# Shaping a minibinder against an Ig-like domain

A tyrosine lay on one of the target's beta strands, with an aspartate just before it and an arginine two places on. Around it spread a site of mixed greasy and charged side chains, bordered by a helix. The target was an Ig-like domain-containing protein from Boreoeutheria, and the binder had 63 residues in three helices.

Target sequence: MRIFAVFIFTIYWHLLNAFTVTVPKDLYVVEYGSNMTIECKFPVEKQLDLASLIVYWEMEDKNIIQFVHGEEDLKVQHSNYRQRAQLLKDQLSQGNAALQITDVKLQDAGVYRCMISYGGADYKRITVKVNGEWCQRLESMEASLQQRTCKSQKPIKGSSSKNKKAAFKETELFQRKRKHLPGNNF

Starting binder: SPEEEAMYNELVRAAKEARTAKDASIIRFFIKLFMENSPGLSARQKRILKRLKKRLKRIIDAD

The two are predicted to dock like this:
Amino acid sequence: MRIFAVFIFTIYWHLLNAFTVTVPKDLYVVEYGSNMTIECKFPVEKQLDLASLIVYWEMEDKNIIQFVHGEEDLKVQHSNYRQRAQLLKDQLSQGNAALQITDVKLQDAGVYRCMISYGGADYKRITVKVNGEWCQRLESMEASLQQRTCKSQKPIKGSSSKNKKAAFKETELFQRKRKHLPGNNF
Amino acid sequence: SPEEEAMYNELVRAAKEARTAKDASIIRFFIKLFMENSPGLSARQKRILKRLKKRLKRIIDAD
């Protein structure tokens, strides 16, 4: 049907036409539990033609967004992203395919790929790293908070986060106790 | 249907000829969409498309 005609045209035309997706940032470092918006830009002349637009976001084989002919297909969305991921559709007319993920988790760190088809097609990669908020919380002296919250496999961003992180290490534990001492209780 | 057979043949050809991570990513996605919208594919056709998707993924990951 119409989707098949788009497939054939896009495959053929891609070989003949330059179509470039760009990314303002190819690396995002975000805090655990925060919201993030990652962006892929594509050329739009004057008026967006939704019937020609495909936007596909994935992360390491997990389908996040499959937006085809103006419709999102939520049946194929990986369960990790249900109710947490959306394509900001109001930005598409400006050539911005922005993926918003709320309540970022450690498992959200990794390589994201956006694939856009709009006459031609292209894809780009974006790396996301998640700072472990739990590592920063070691200083808050939650009783025996184990290394499970600070054994993050992802880089932890921010020097201020570094002052509070470091996986339940004895040094970070002392920093949490210091914040509870008289110096912090004025 | 004749349209589905033509698309199947074209996707198979394109997947075998893909050489760049860009082409592989695009064709892999279109194979995915095709399989989702083509319930009439034979078991053999589905098996072939799944193998090609894996091959394309290796091209993508090697980039």
């Amino acid at each position: 049907m119409r989707i098949f005609a788009v497939f054939i045209f896009t495959i053929y035309w891609h070989l003949l036409n330059a179509f470039t997706v760009t990314v303002p940032k190819d690396l995002y470092v975000v805090e655990y539990g925060s919201n993030m918006t990652i962006e892929c830009k594509f050329p739009v002349e004057k008026q967006l033609d939704l019937a020609s637009l495909i936007v596909y976001w994935e992360m390491e084989d997990k389908n996040i967004i499959q937006f085809v002919h103006g419709e999102e297909d939520l049946k194929v969305q990986h369960s990790n992203y249900r109710q947490r991921a959306q394509l900001l559709k109001d930005q598409l007319s400006q050539g911005n395919a922005a993926l918003q993920i709320t309540d970022v988790k450690l498992q959200d760190a990794g390589v994201y790929r956006c694939m856009i088809s709009y006459g031609g097609a292209d894809y780009k990669r974006i790396t996301v790293k998640v700072n472990g908020e739990w590592c920063q919380r070691l200083e808050s002296m939650e009783a025996s908070l184990q290394q499970r919250t600070c054994k993050s496999q992802k880089p932890i961003k921010g020097s201020s986060s570094k002052n509070k992180k470091a996986a339940f290490k004895e040094t970070e534990l002392f920093q949490r106790k210091r914040k509870h001492l008289p110096g912090n209780n004025f | 249907s004749p349209e589905e057979e033509a698309m199947y043949n074209e996707l198979v050809r394109a997947a075998k000829e893909a050489r760049t991570a860009k082409d592989a990513s695009i064709i892999r996605f279109f194979i995915k969409l095709f399989m989702e919208n083509s319930p009439g594919l034979s078991a053999r056709q589905k098996r072939i498309l799944k193998r090609l998707k894996k091959r394309l993924k290796r091209i993508i990951d090697a980039d």

Nothing was measured at the bench: every structure and outcome came from a computed prediction of the interface.

## 1. Positions 30, 33 and 36

We begin with glutamine in place of the binder's Phe30, tyrosine in place of Leu33 and glutamine in place of Glu36. Phe30 had rested on the target's Phe7, Thr10 and Ile11, and Leu33 on its Phe7 and Val68. Glu36 had hydrogen-bonded to target Gln66, close to the like-charged Asp73.

The variant was predicted to come out ahead of the starting design and became the current lead. Gln30 had no steady partner, Tyr33 lay against target Val68, and Gln36 kept the hydrogen bond while reaching target Val76. Binder Lys32 also found new partners in the target's Glu58 and Asn63. Relieving charge repulsion may have helped, but no edit could be credited alone.

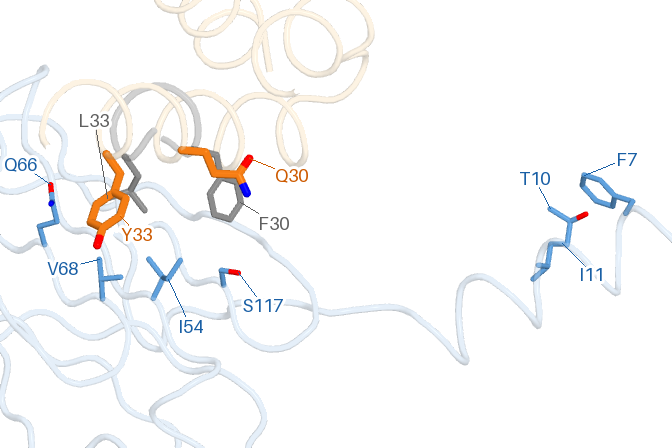
Tyrosine for Leu33 and glutamine for Phe30 near target Phe7, Ile11 and Val68, with old side chains gray, new ones orange and target residues blue. Each close-up shows one of several predicted models, with close polar atoms joined by dashes; the text follows the consensus of the predictions, so the two can differ.

## 2. Position 60

Next came alanine in place of Ile60, which had leaned on the target's Arg113 and Tyr123 and made a backbone hydrogen bond to Arg125.

Against the current lead, this variant lost heavily on predicted affinity. Ala60 offered only a backbone hydrogen bond to target Tyr123. A methyl group was probably too small to cover that surface.

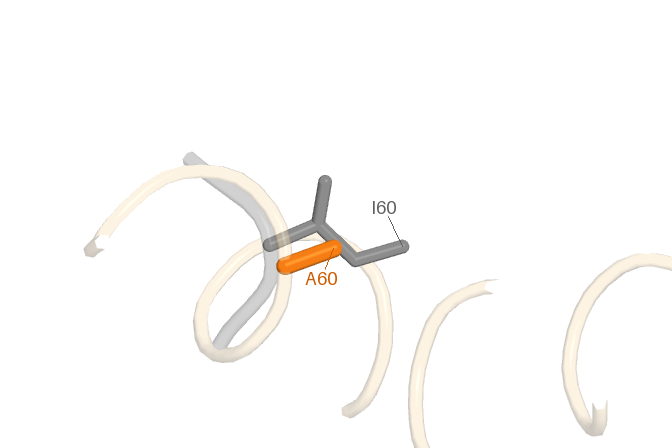
Alanine for Ile60, with the old binder laid onto the new pose and no target residue close enough to draw.

## 3. Position 22

Here the edit was aspartate in place of Lys22, whose side chain had rested against target Asp122.

Modelled binding was far weaker than the current lead's, and no reliable placement emerged. Swapping a positive charge for a negative one beside Asp122 plausibly created repulsion.

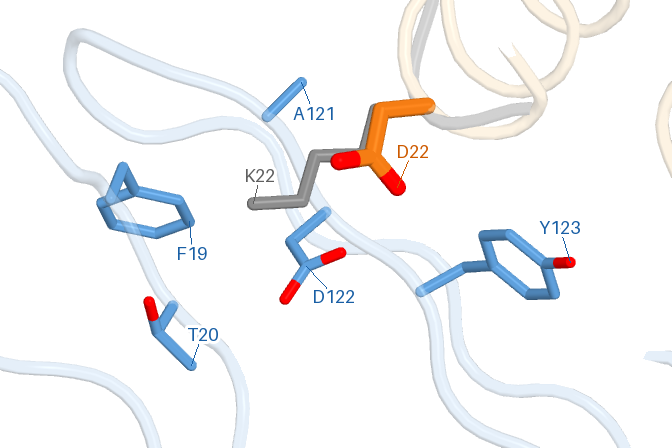
Aspartate for Lys22, laid onto the earlier pose near target Asp122 and Tyr123.

## 4. Positions 22, 25 and 36

This variant had leucine in place of Lys22, asparagine in place of Ser25 and leucine in place of Gln36. The old residues had touched the target's Asp122, Tyr123, and Gln66 with Val76, respectively.

Carrying these edits, the binder was expected to attach much less firmly. Its position was too uncertain to read contacts from. The leucines gave up a charge and a hydrogen-bonding group, though any of the edits could have been responsible.

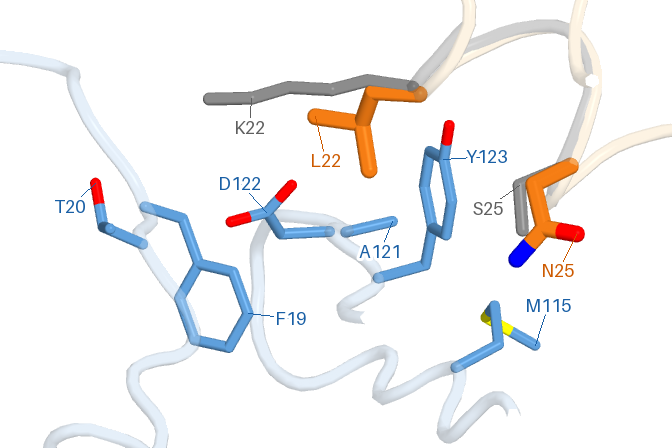
Leucine for Lys22 and asparagine for Ser25, laid onto the earlier pose near target Asp122 and Tyr123.

## 5. Positions 21, 25 and 36

Now we had proline in place of Ala21, arginine in place of Ser25 and arginine in place of Gln36. Ala21 and Ser25 had both touched target Tyr123, while Gln36 had met its Gln66 and Val76.

In the prediction, this form performed far worse than the current lead and had no dependable docking. Proline can disrupt a helix and arginines add bulk and charge, but these possibilities could not be separated.

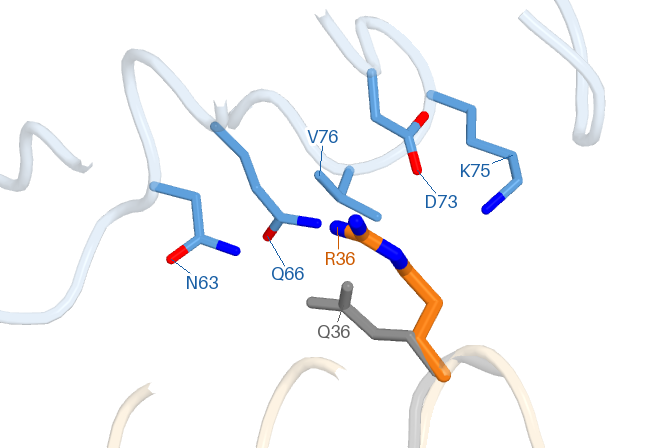
Arginine for Gln36, laid onto the earlier pose near target Gln66, Asp73 and Val76.

## 6. Positions 29 and 36

The edits were asparagine in place of both Phe29 and Gln36. Phe29 had nestled among the target's Ile54, Tyr56, Gln66 and Met115, and Gln36 had hydrogen-bonded to that same Gln66.

Computed binding strength seemed far lower, again without a trustworthy pose. Taking a ring out of a largely greasy patch was a likely cause, although the shorter reach at 36 may have contributed.

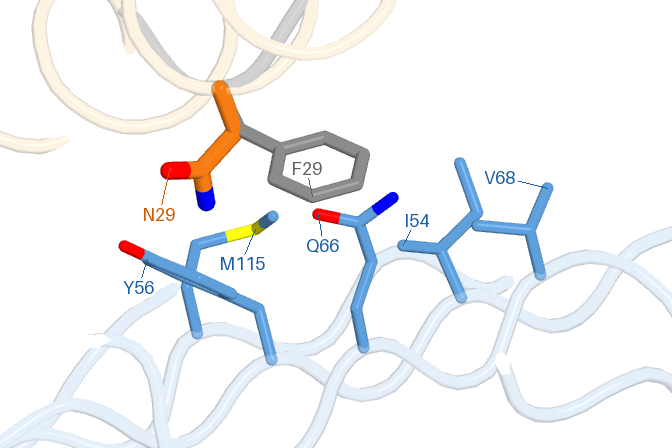
Asparagine for Phe29, laid onto the earlier pose among target Ile54, Tyr56 and Met115.

## 7. Positions 21 and 32

This variant put methionine in place of Ala21, beside target Tyr123, and histidine in place of Lys32. The lysine had hydrogen-bonded to the target's Tyr56 and Asn63 and formed a salt bridge with Glu58.

It was predicted to finish far behind the current lead. Met21 only grazed the target's Tyr123 and Arg125, and His32 its Tyr56 and Gln66. Shorter and mostly uncharged, histidine probably could not sustain the lysine's polar network, though the methionine may also have mattered.

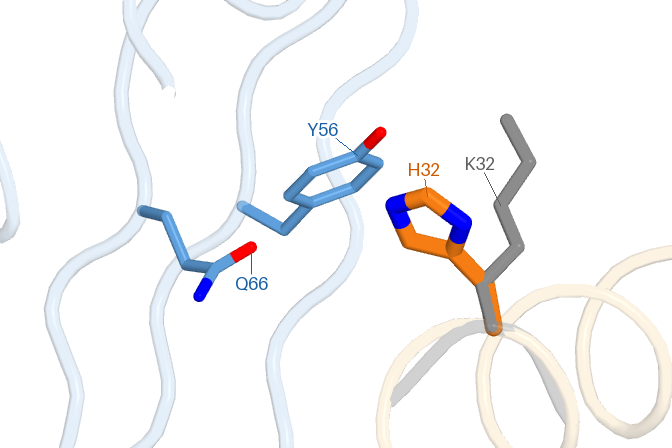
Histidine for Lys32 near target Tyr56 and Gln66, with the old binder laid onto the new pose.

## 8. Positions 21 and 45

Then came glycine in place of Ala21 and arginine in place of Gln45. The alanine had touched target Tyr123, while the glutamine, in the third helix, had no regular partner.

This variant won on predicted affinity and took over as the current lead. Gly21 scarcely brushed Tyr123, and Arg45 made no lasting contact with the target. The contacts did not explain the gain or say which edit produced it.

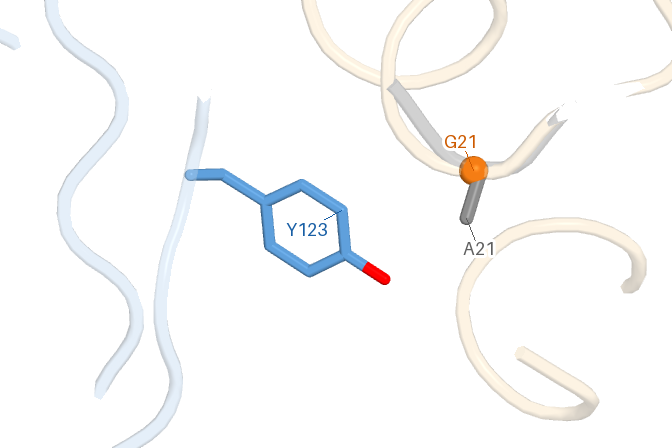
Glycine for Ala21 beside target Tyr123, with the old binder laid onto the new pose.

## 9. Position 60

The edit was valine in place of Ile60, which now lay on target Tyr123 and made backbone hydrogen bonds to it and Arg125.

Modelled binding was weaker than the current lead's. Val60 touched the target's Arg113 and Tyr123 and kept only the bond to Arg125. The loss was milder than with alanine, suggesting that this spot rewarded isoleucine's full bulk.

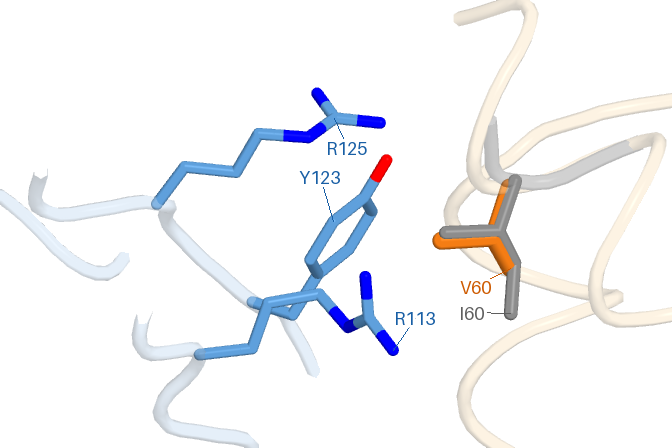
Valine for Ile60 near target Arg113, Tyr123 and Arg125, with the old binder laid onto the new pose.

## 10. Positions 29 and 61

Here we had tyrosine in place of Phe29 and asparagine in place of the binder's Asp61. Phe29 had contacted the target's Ile54, Tyr56, Gln66, Val68 and Met115, and Asp61 had formed a salt bridge with target Arg113.

The binder was expected to hold on much less firmly. It shifted on the target, Tyr29 lost Gln66 and Val68, and Asn61 managed only a hydrogen bond to Arg113. The added hydroxyl, the missing charge or both could have been to blame.

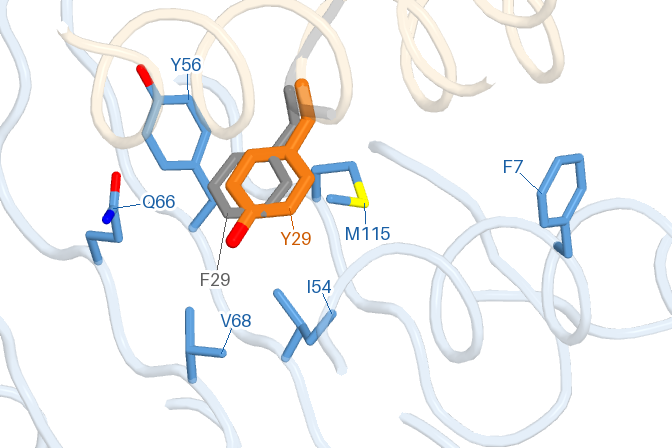
Tyrosine for Phe29 among target Ile54, Tyr56, Val68 and Met115.

## 11. Position 16

Next was arginine in place of Lys16, a first-helix residue with no steady partner on the target.

This form was predicted to perform on a par with the current lead and was not kept. Arg16 found no partner either, so trading positive side chains here apparently mattered little.

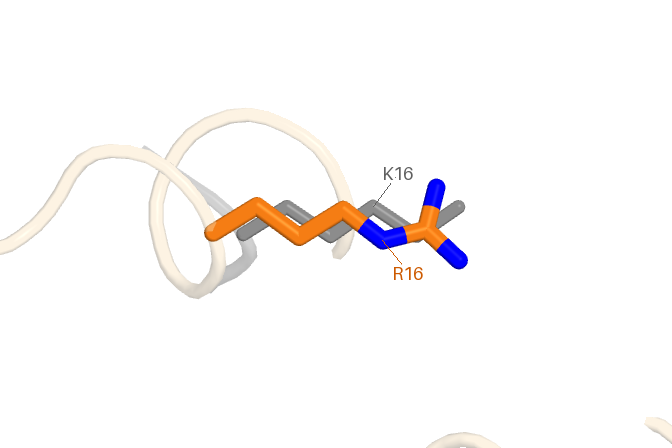
Arginine for Lys16, with no target residue close enough to draw.

## 12. Positions 4 and 36

This variant had phenylalanine in place of Glu4 and tyrosine in place of Gln36. Glu4 had no consistent contact, while Gln36 had hydrogen-bonded to target Gln66 and touched Val76.

Computed binding strength seemed lower than the current lead's. The binder's new Phe4 engaged nothing steadily, and Tyr36 kept Val76 but lost the hydrogen bond. That loss was a plausible cause, though it was not tested alone.

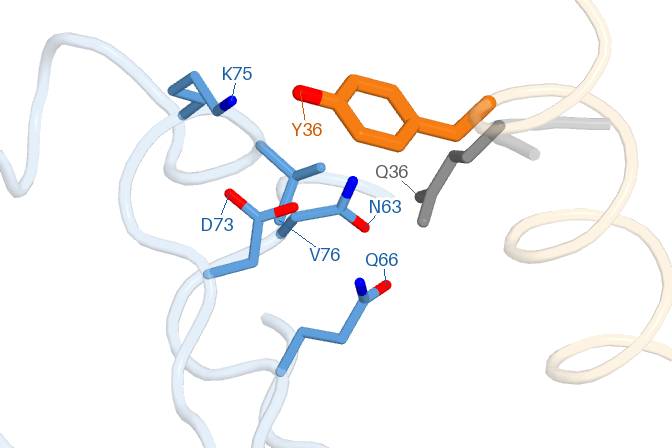
Tyrosine for Gln36 near target Gln66 and Val76.

## 13. Position 3

The edit was alanine in place of Glu3, which had made no lasting contact with the target.

The variant was predicted to come out level with the current lead, which stayed unchanged. Ala3 was equally unengaged, suggesting that the interface did not need this charge.

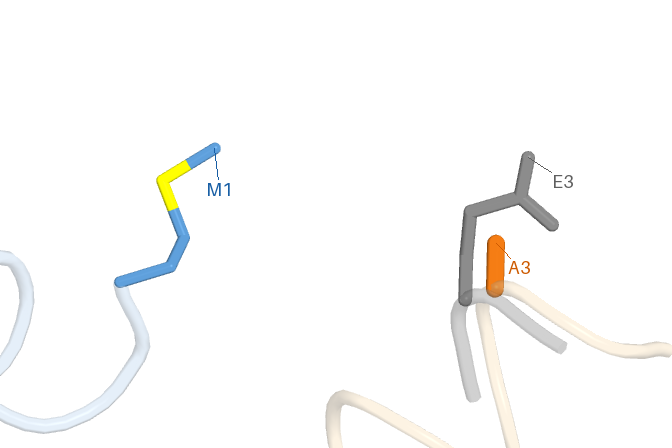
Alanine for Glu3 near target Met1.

## 14. Positions 22 and 34

Now came isoleucine in place of Lys22 and leucine in place of Phe34. Lys22 had rested on target Asp122 and hydrogen-bonded to the backbone of target Phe19, while Phe34 had no steady partner.

Against the current lead, the variant lost on predicted affinity. Ile22 touched target Tyr123 instead, and Leu34 reached target Ile3. These greasy contacts perhaps failed to replace the lysine's polar ones, though the edit at 34 clouded that reading.

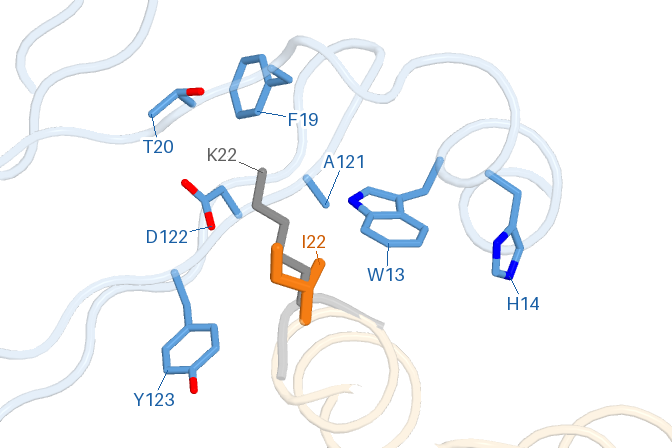
Isoleucine for Lys22 near target Phe19, Asp122 and Tyr123.

## 15. Position 33

This variant put leucine, the starting residue, in place of Tyr33, which had lain against target Val68.

Its modelled binding was far weaker than the current lead's. Leu33 only skimmed the target's Gln66 and Val68, the binder shifted, and its Ile26 lost target Met115. The larger ring probably helped seat the whole helix, which supported a role for tyrosine in the first variant's gain.

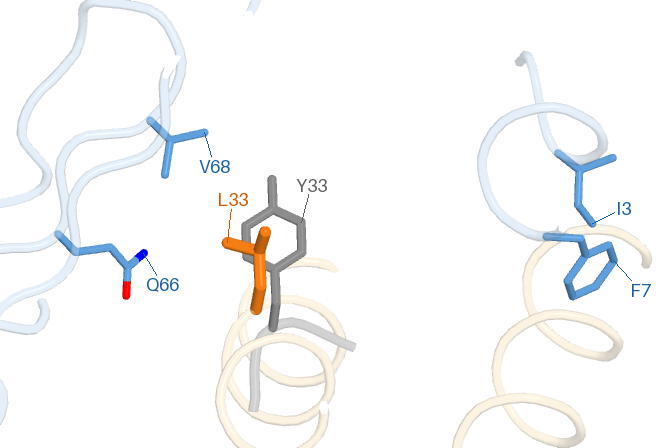
Leucine for Tyr33 near target Phe7, Gln66 and Val68.

## 16. Position 25

The edit was methionine in place of Ser25, whose small side chain had touched only target Tyr123.

The binder was expected to attach more firmly, and this variant became the current lead. Met25 stretched across the target's Tyr56, Glu58, Arg113, Met115 and Tyr123. Long, flexible and uncharged, it likely filled space that serine had left empty, outweighing hydrogen bonds lost at binder positions 22 and 60.

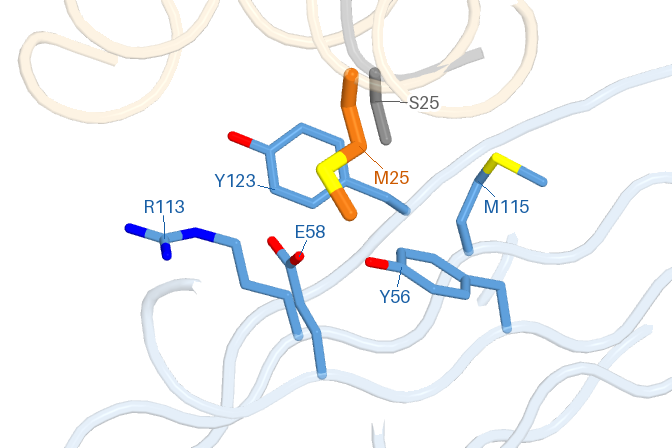
Methionine for Ser25 among target Tyr56, Glu58, Arg113, Met115 and Tyr123.

## 17. Positions 22, 26 and 60

Here we had histidine in place of Lys22, leucine in place of Ile26 and phenylalanine in place of Ile60. Lys22 had touched target Asp122, Ile26 the target's His14, Met115 and Ala121, and Ile60 its Arg113 and Arg125.

In the prediction, this form performed far worse than the current lead. His22 gained a hydrogen bond to Asp122, but Leu26 lost His14, and Phe60, though touching Arg113 and Tyr123, lost the backbone bond to Arg125. Binder Met25 also left target Tyr56 and Glu58. The new shapes may together have spoiled the fit.

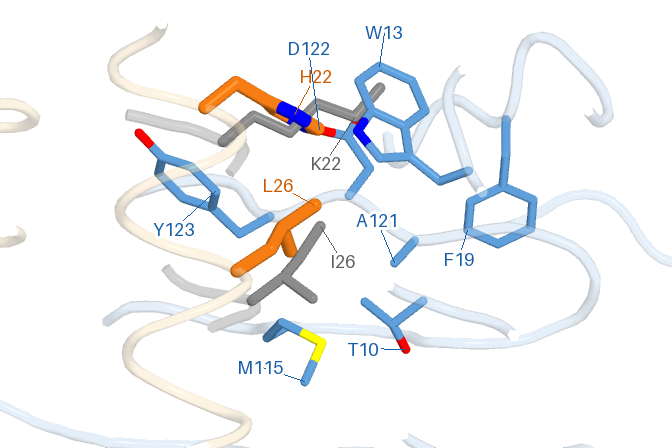
Leucine for Ile26 and histidine for Lys22 near target Met115, Ala121 and Asp122.

## 18. Position 13

This variant had lysine in place of Arg13, which had no regular contact with the target.

Computed binding strength seemed level with the current lead's, and the edit was not kept. Lys13 likewise found no partner. A salt bridge from binder Lys57 to target Asp61 disappeared at no evident cost.

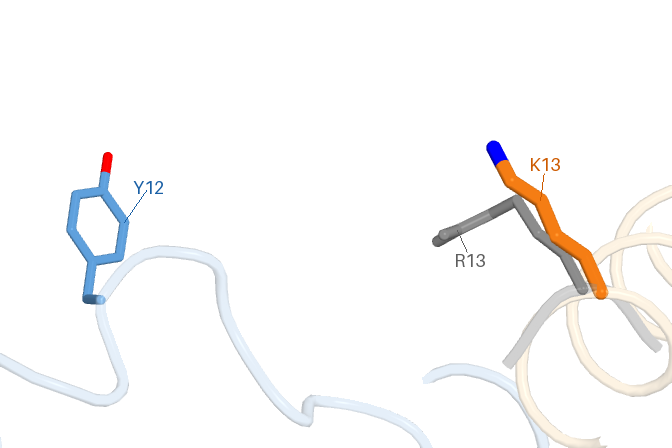
Lysine for Arg13 near target Tyr12.

## What the predictions favored

The best design was variant 16, carrying Gly21, Met25, Gln30, Tyr33, Gln36 and Arg45. Its interface was modelled with confidence, and it was predicted to bind far better than the starting design.

Final binder: SPEEEAMYNELVRAAKEARTGKDAMIIRFQIKYFMQNSPGLSARRKRILKRLKKRLKRIIDAD

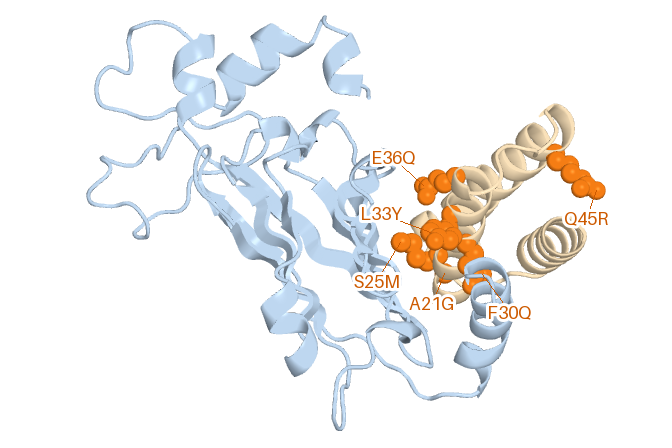
The final complex, with the target pale blue, the binder pale orange and side chains that differ from the start as orange spheres.

The predictions favored a greasy core along the binder's second helix. That meant a long methionine at 25, reaching from target Tyr123 to Tyr56, and an aromatic tyrosine at 33 against target Val68. On the third helix, isoleucine suited position 60 beside target Arg113. Single edits supported each of these choices, as they did lysine over aspartate at 22, beside target Asp122.

Other preferences rested on combined edits and were less certain. These were Ile26 and Phe29 around target Met115, Lys32 pairing with target Glu58, a neutral Gln36 hydrogen-bonding to target Gln66, and binder Asp61 pairing with target Arg113. Positions 3, 13 and 16 tolerated the swaps tried.

The predictions argued against a negative charge at 22, smaller side chains at 33 or 60 and, more tentatively, polar groups at 29. Overall, they favored a binder that filled the middle of the site snugly and met its polar rim with complementary partners.